# Editing a minibinder against Phaeodactylibacter LptC

The target is the LPS export ABC transporter periplasmic protein LptC from Phaeodactylibacter.

Target sequence: MKNRQTFIKMKYAPLLALALLTTLLHTSCEEQVAAVANQPDPFFDLEAYIEGQISDLNQKQPKVRKTISVEGQQETQQFDSLDYRTELKTFLNSDINRKAWVDKYKADSTFEGSQLKQVAYTATGEDLKTRLLRVQYEQGKVSDIYIENRTNSLVADVRQDLHFQPGQGYRLVTTQETVLSEKQEIEVEAKWQ

Starting binder: QRRRRRRRVLLKFILQLILVMLAALAEASDDDDDDDDDDDFNFDIFDDFFNQVELVIDFMGPR

Modelled complex:
Amino acid sequence: MKNRQTFIKMKYAPLLALALLTTLLHTSCEEQVAAVANQPDPFFDLEAYIEGQISDLNQKQPKVRKTISVEGQQETQQFDSLDYRTELKTFLNSDINRKAWVDKYKADSTFEGSQLKQVAYTATGEDLKTRLLRVQYEQGKVSDIYIENRTNSLVADVRQDLHFQPGQGYRLVTTQETVLSEKQEIEVEAKWQ
Amino acid sequence: QRRRRRRRVLLKFILQLILVMLAALAEASDDDDDDDDDDDFNFDIFDDFFNQVELVIDFMGPR
């Protein structure tokens, strides 16, 4: 048996480890600070946040009180088991954290001292579905998410207002106008029990 | 009686959502613009409308 392979591996391993450590330290810190600190860099990671909420709800399996309101008439039911990915899919699809979208959103951050209290992302154009993503923080944790979506077409205009509060539930309000009908509003609310 | 009226309102809403989906698909397929990395009305729009139909059907159906 020859030790030539072992010597080459050992000499490379320390240098690669040091290079990776240095790169990780510089890259990780700068990206995280830039995303929090006032620069228009990668936005709040809505997709990762909502995936975490889905995972937590799947583990807890709370009872859920759902209410649907259609044209001013509402009905409430309780559910013991839900597909939480289906429940929160519209939130997942509202994620704006893509590199090509940095120039498409204006970010406004509010701080109390050094702690982030709110960040609001507003679309700069009218071609984007997600028009507003607003995230509020309490003690360094997300306390409220609001999203405004719009879809415009030749035959219909649709607006969605999404509200999410961790530990409490969500609300989805859809307002639709078509060339064939008057404005309709449907609200879906889910409260974890 | 109330249940039948609610089902008709929900079915009308579902039909209108389907029409909005078809219109959105027609715009996406007929448009020559290449916007797949920047636009809101590509695949996410379709998923949103389908998801809303599913939420309403699940509420009406299984008890």

Every structure and outcome here is computed, and none has been confirmed by experiment.

## 1. Asp38 to Lys

The candidate with binder Asp38 changed to Lys is predicted to engage the target about as strongly as the starting design. Position 38 is in a loop, and neither side chain holds a target contact, which probably explains why reversing the charge matters so little. Salt bridges appear elsewhere, from binder Asp37 to target Lys104 and binder Asp44 to target Lys129, without a net benefit. The starting sequence remains the working design.

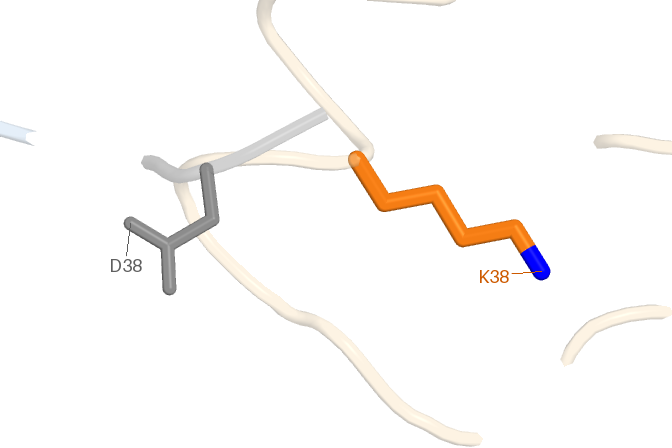
Asp38 to Lys, with the old binder laid onto the new pose and no target residue near enough to draw; close-ups show old side chains in gray, new ones in orange and target residues in blue. Throughout, dashed lines are the polar contacts of just the one model drawn; only those that persist from model to model count as bonds in the text.

## 2. Gln16 to Met and Arg63 to Lys

Gln16 to Met with Arg63 to Lys: no real change in predicted binding. In the binder's first helix, Gln16 hydrogen-bonds to target Gln176 and Ser181, whereas Met only grazes those two and Thr178. At the binder's tail, Arg63 brushes target Gln77 and Lys makes no lasting contact. The lost hydrogen bonds may be worth little, or may be offset by binder Phe41 settling against target Thr151. Neither edit is kept.

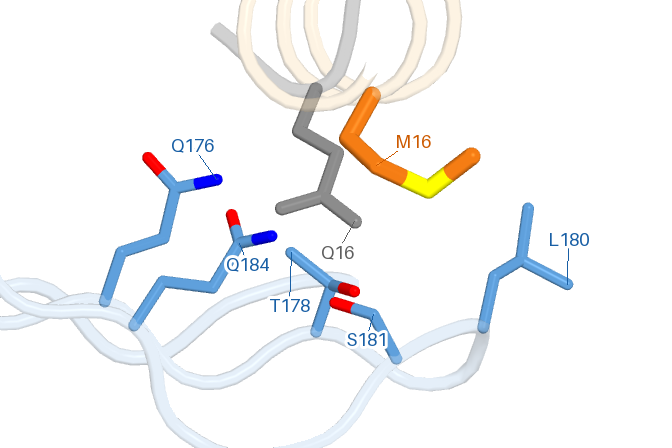
Gln16 to Met, with target Gln176, Thr178, Leu180, Ser181 and Gln184.

## 3. Leu17 to Ala

The predicted effect of Leu17 to Ala, judged against the working design, is neutral. This first-helix leucine only skims target Gln176, so shortening it removes little from the interface. Nearby, binder Leu19 gains contact with target Leu180 while binder Val20 loses target Ala156. Leu17 stays.

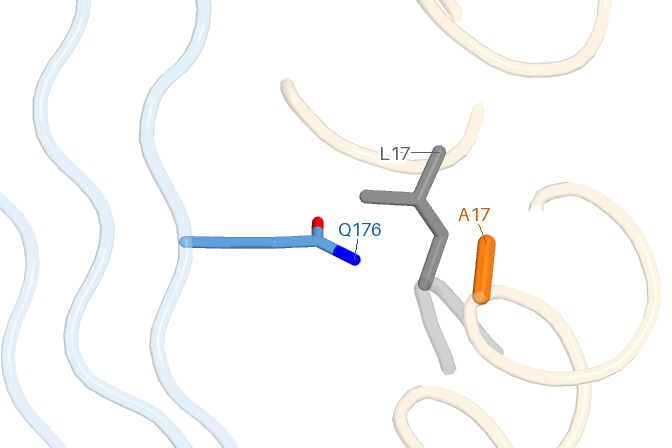
Leu17 to Ala, with target Gln176.

## 4. Gln52 to Leu

Predicted binding improves with Gln52 to Leu. From the binder's second helix, Gln52 lies against target Leu172 and Thr174 and hydrogen-bonds to the threonine. Leu gives up that bond and the Leu172 contact, stays against Thr174 and reaches Ile186.

These strand residues form a largely nonpolar surface, which likely suits a hydrocarbon side chain better than an amide that must shed water to sit there. Binder Asp47 also gains a hydrogen bond to target Asn93. This candidate becomes the working design.

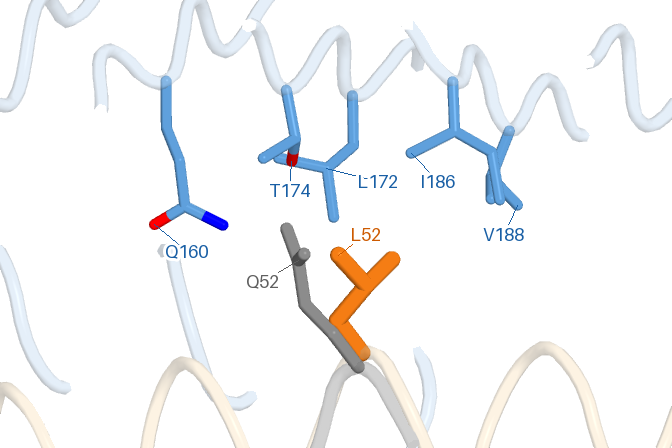
Gln52 to Leu, with target Gln160, Leu172, Thr174, Ile186 and Val188.

## 5. Arg6 to Phe

The prediction places Arg6 to Phe above the working design. Arg6, early in the first helix, rests against target Glu75 and forms a salt bridge with it. Phe loses the charge pairing but spreads across target Ile68, Val70, Gln73, Gln74 and Glu75, and binder Leu10 now meets target Ile186.

An exposed salt bridge competes with water, so covering the nonpolar Ile68 and Val70 with a ring is plausibly the better trade. Phe6 is carried forward.

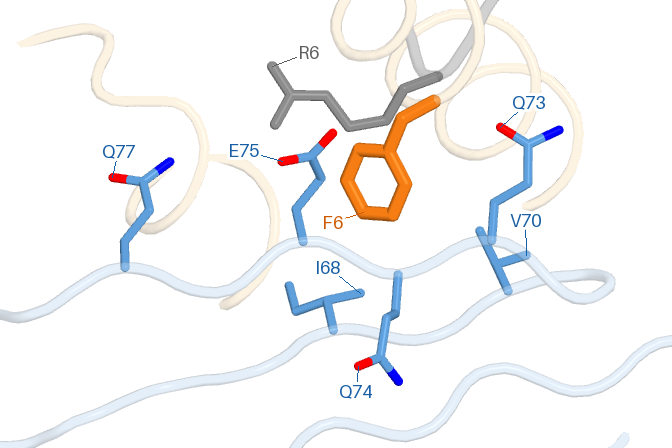
Arg6 to Phe, with target Ile68, Val70, Gln73, Gln74, Glu75 and Gln77.

## 6. Arg2 to Lys and Arg5 to Lys

The candidate carrying Arg2 to Lys and Arg5 to Lys is expected to bind about as well as the working design. Both edits preserve positive charge at the start of the first helix. Position 2 goes from grazing target Gln73 and Glu75 to grazing only Gln73, and position 5 leans on Gln73 either way. Both arginines stay.

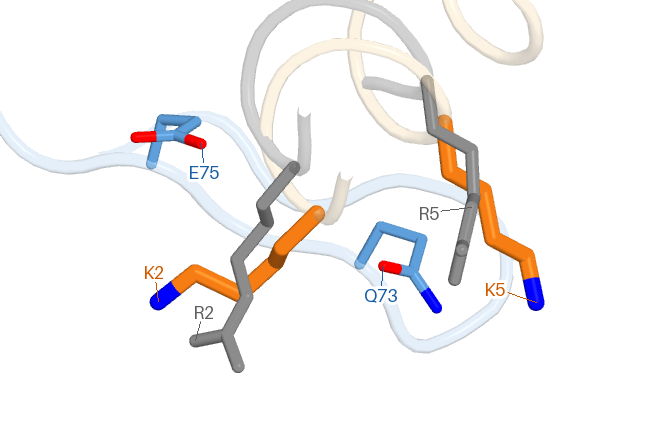
Arg2 to Lys and Arg5 to Lys, with target Gln73 and Glu75.

## 7. Glu27 to Lys and Asp40 to Glu

Glu27 to Lys with Asp40 to Glu: essentially the same predicted binding. Glu27, late in the first helix, touches target Ser153 and Leu154, and Lys lets go of both. In the binder's loop, either acid at position 40 forms a salt bridge with target Arg98. The Glu27 contacts seem dispensable, at least in this pairing. Neither edit is adopted.

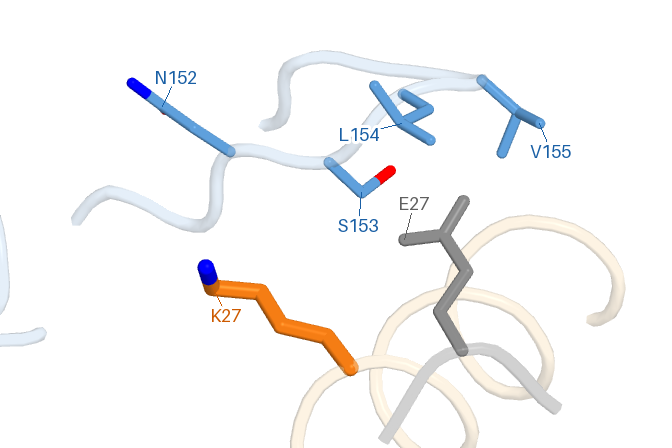
Glu27 to Lys, with target Asn152, Ser153, Leu154 and Val155.

## 8. Asp48 to Ile and Pro62 to Asn

The computed effect of Asp48 to Ile with Pro62 to Asn is an improvement over the working design. In the second helix, Asp48 hydrogen-bonds to target Asn93 and pairs with Lys129. Ile instead fits against target Lys129, Val158 and Gln160. Near the binder's tail, Pro62 has no stable contact, while Asn lies against target Phe79.

The first helix's contacts also shift. Binder Gln16 gains a hydrogen bond to target Thr178, and both it and Leu19 meet target Leu180, while binder Arg5 and Val9 lose their contacts around target Val70 to Gln73.

Burying Ile against valine and the hydrocarbon stretch of lysine is an appealing explanation, but neither edit is tested alone, so the credit cannot be divided. Both join the working design.

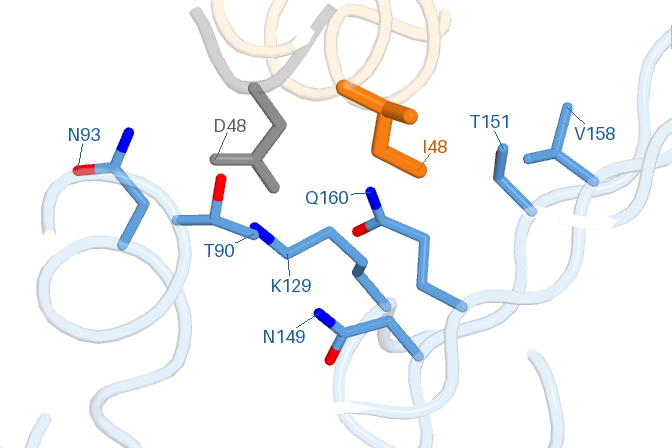
Asp48 to Ile, with target Thr90, Asn93, Lys129, Asn149, Thr151, Val158 and Gln160.

## 9. Asp34 to Ala and Asp47 to Glu

Predicted binding holds with Asp34 to Ala and Asp47 to Glu. Loop position 34 makes no sustained target contact in either form. In the second helix, Asp47 now both hydrogen-bonds to target Asn93 and forms a salt bridge with Lys129, and the longer Glu does the same. The working design is unchanged.

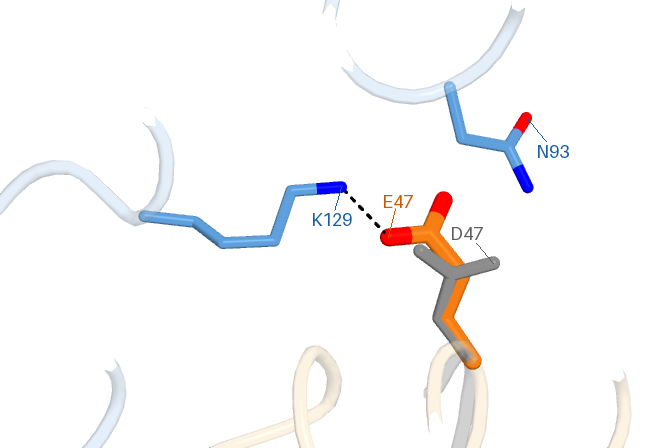
Asp47 to Glu, with target Asn93 and Lys129 and the old binder laid onto the new pose.

## 10. Asn51 to Ile

Asn51 to Ile comes out level with the working design in the prediction. This second-helix position faces a target helix, where Asn touches Lys89 and Ile touches both Lys89 and Thr90. Binder Leu55 also picks up target Thr86. This patch is fairly polar, which may be why extra hydrocarbon earns nothing clear. Asn51 stays.

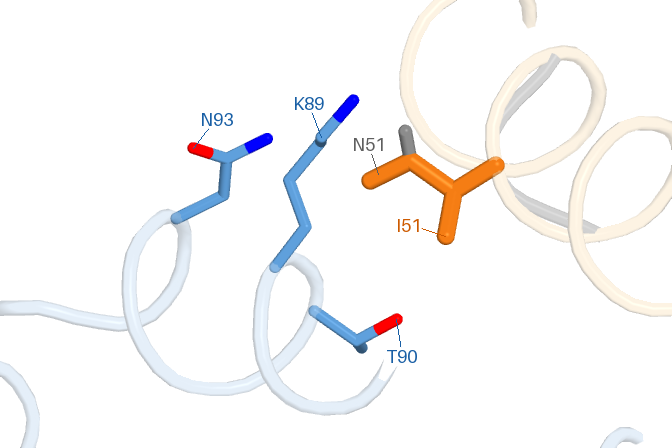
Asn51 to Ile, with target Lys89, Thr90 and Asn93 and the old binder laid onto the new pose.

## 11. Asp47 to Glu

With Asp47 to Glu alone, the binder is predicted to engage the target about as strongly as the working design. Glu again preserves the hydrogen bond to target Asn93 and the salt bridge to Lys129. As in candidate 9, binder Val9 takes over from Phe6 at target Val70, and binder Asn42 bonds to the backbone of target Asn152. Either acid appears to fit, and Asp47 is retained.

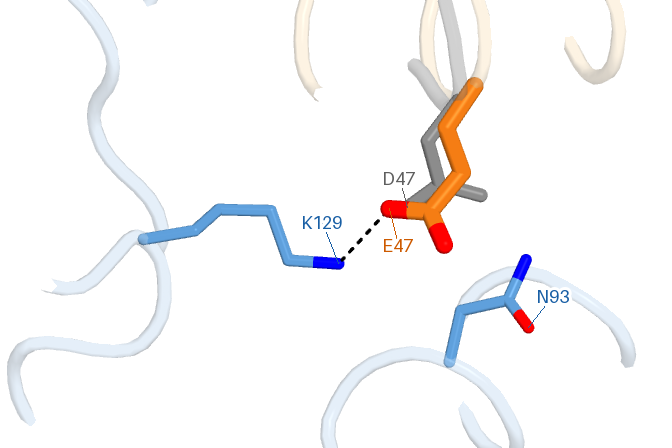
Asp47 to Glu, with target Asn93 and Lys129.

## 12. Val20 to Ile

Val20 to Ile: no appreciable change in modelled binding. Both side chains sit in the first helix against target Val155, Thr178 and Leu180, so the extra carbon finds no new partner. Binder Gln16 loses its hydrogen bond to target Thr178. The working design keeps Val20.

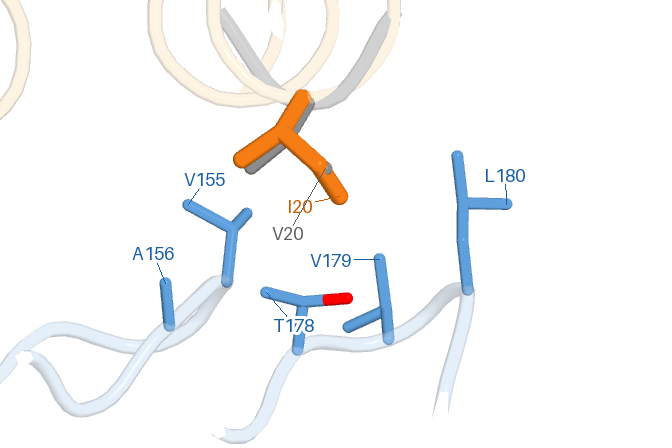
Val20 to Ile, with target Val155, Ala156, Thr178, Val179 and Leu180.

## 13. Asn42 to Leu and Phe50 to Ala

The predicted effect of Asn42 to Leu with Phe50 to Ala is neutral. Asn42, in the loop, hydrogen-bonds to target Thr151, while Leu holds no contact. Second-helix position 50 stays off the target as either Phe or Ala. New contacts from binder Phe41 to target Ser153 and binder Leu55 to target Thr86 may make up for the lost bond. Neither edit is kept.

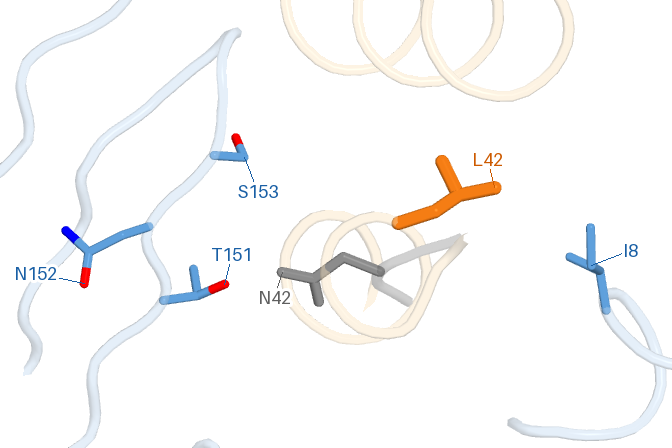
Asn42 to Leu, with target Ile8, Thr151, Asn152 and Ser153.

## 14. Gln16 to Met and Asp47 to Leu

Computed binding holds steady with Gln16 to Met and Asp47 to Leu. Met remains against target Thr178 and Leu180 but cannot reproduce the glutamine's hydrogen bonds to Thr178, Ser181 and Gln184. Leu47 gives up the salt bridge to target Lys129 and only brushes Asn93.

The contacts do not fully explain why so much polar bonding can go unnoticed, though such bonds may offer little over bonding to water. The working design stays as it is.

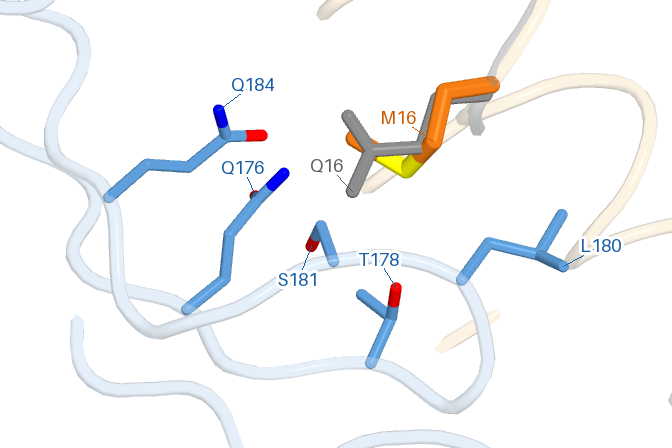
Gln16 to Met, with target Gln176, Thr178, Leu180, Ser181 and Gln184.

## 15. Phe59 to Tyr

The prediction puts Phe59 to Tyr on a par with the working design. Late in the second helix, either ring nestles among target Lys66, Ile68, Glu75, Gln77 and Phe79. Tyr adds hydrogen bonds to Gln77 and to the side chain and backbone of Glu75, and binder Asp58 no longer sits close to the like-charged target Glu87. The shared ring probably does most of the work, with the hydroxyl's bonds just repaying its loss of water. Phe59 stays.

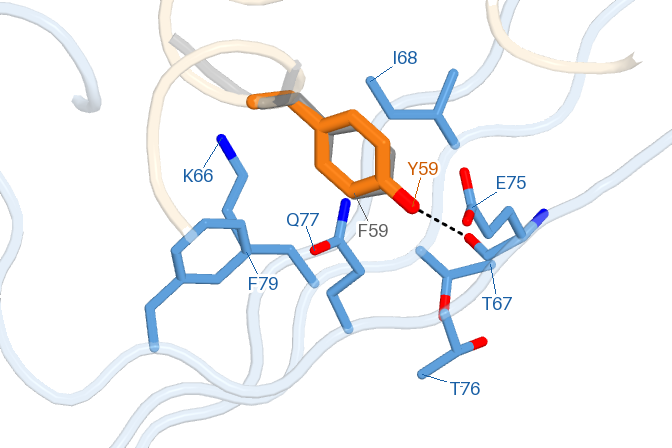
Phe59 to Tyr, with target Lys66, Thr67, Ile68, Glu75, Thr76, Gln77 and Phe79.

## What the predictions favor for this target

The best design overall is candidate 8, which carries Arg6 to Phe, Asp48 to Ile, Gln52 to Leu and Pro62 to Asn. It is predicted to bind far better than the starting design, with a confidently modelled interface.

Final binder: QRRRRFRRVLLKFILQLILVMLAALAEASDDDDDDDDDDDFNFDIFDIFFNLVELVIDFMGNR

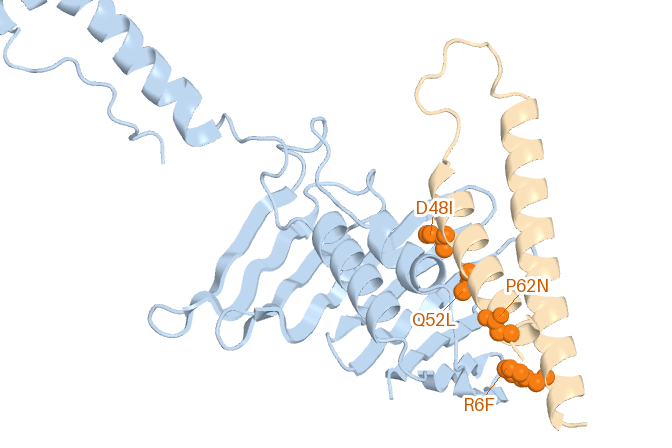
The final complex, with the target in pale blue, the binder in pale orange and side chains that differ from the start as orange spheres.

The predictions favor nonpolar side chains against the target's strands. The clearest cases are binder Phe6, by target Ile68 and Val70, and binder Leu52, against target Thr174 and Ile186. Binder Ile48, at target Val158, and Asn62, at target Phe79, are supported only as a pair.

Binder position 59 accepts Phe or Tyr, and position 20 accepts Val or Ile. Binder Phe13 and Phe49 also lie on the strands, and Leu55 against a target helix, but these are never edited, so their preferences remain open. Binder positions 16, 47 and 51 touch the target yet tolerate both polar and nonpolar residues.

No candidate is predicted to be clearly worse, so the cautions are modest. Avoid keeping Arg6 or Gln52 merely for a salt bridge or hydrogen bond. Expect little from like-for-like swaps, from loop positions that miss the target, or from adding hydrocarbon indiscriminately: in these predictions it pays where the new side chain reaches additional nonpolar residues on the target's strands.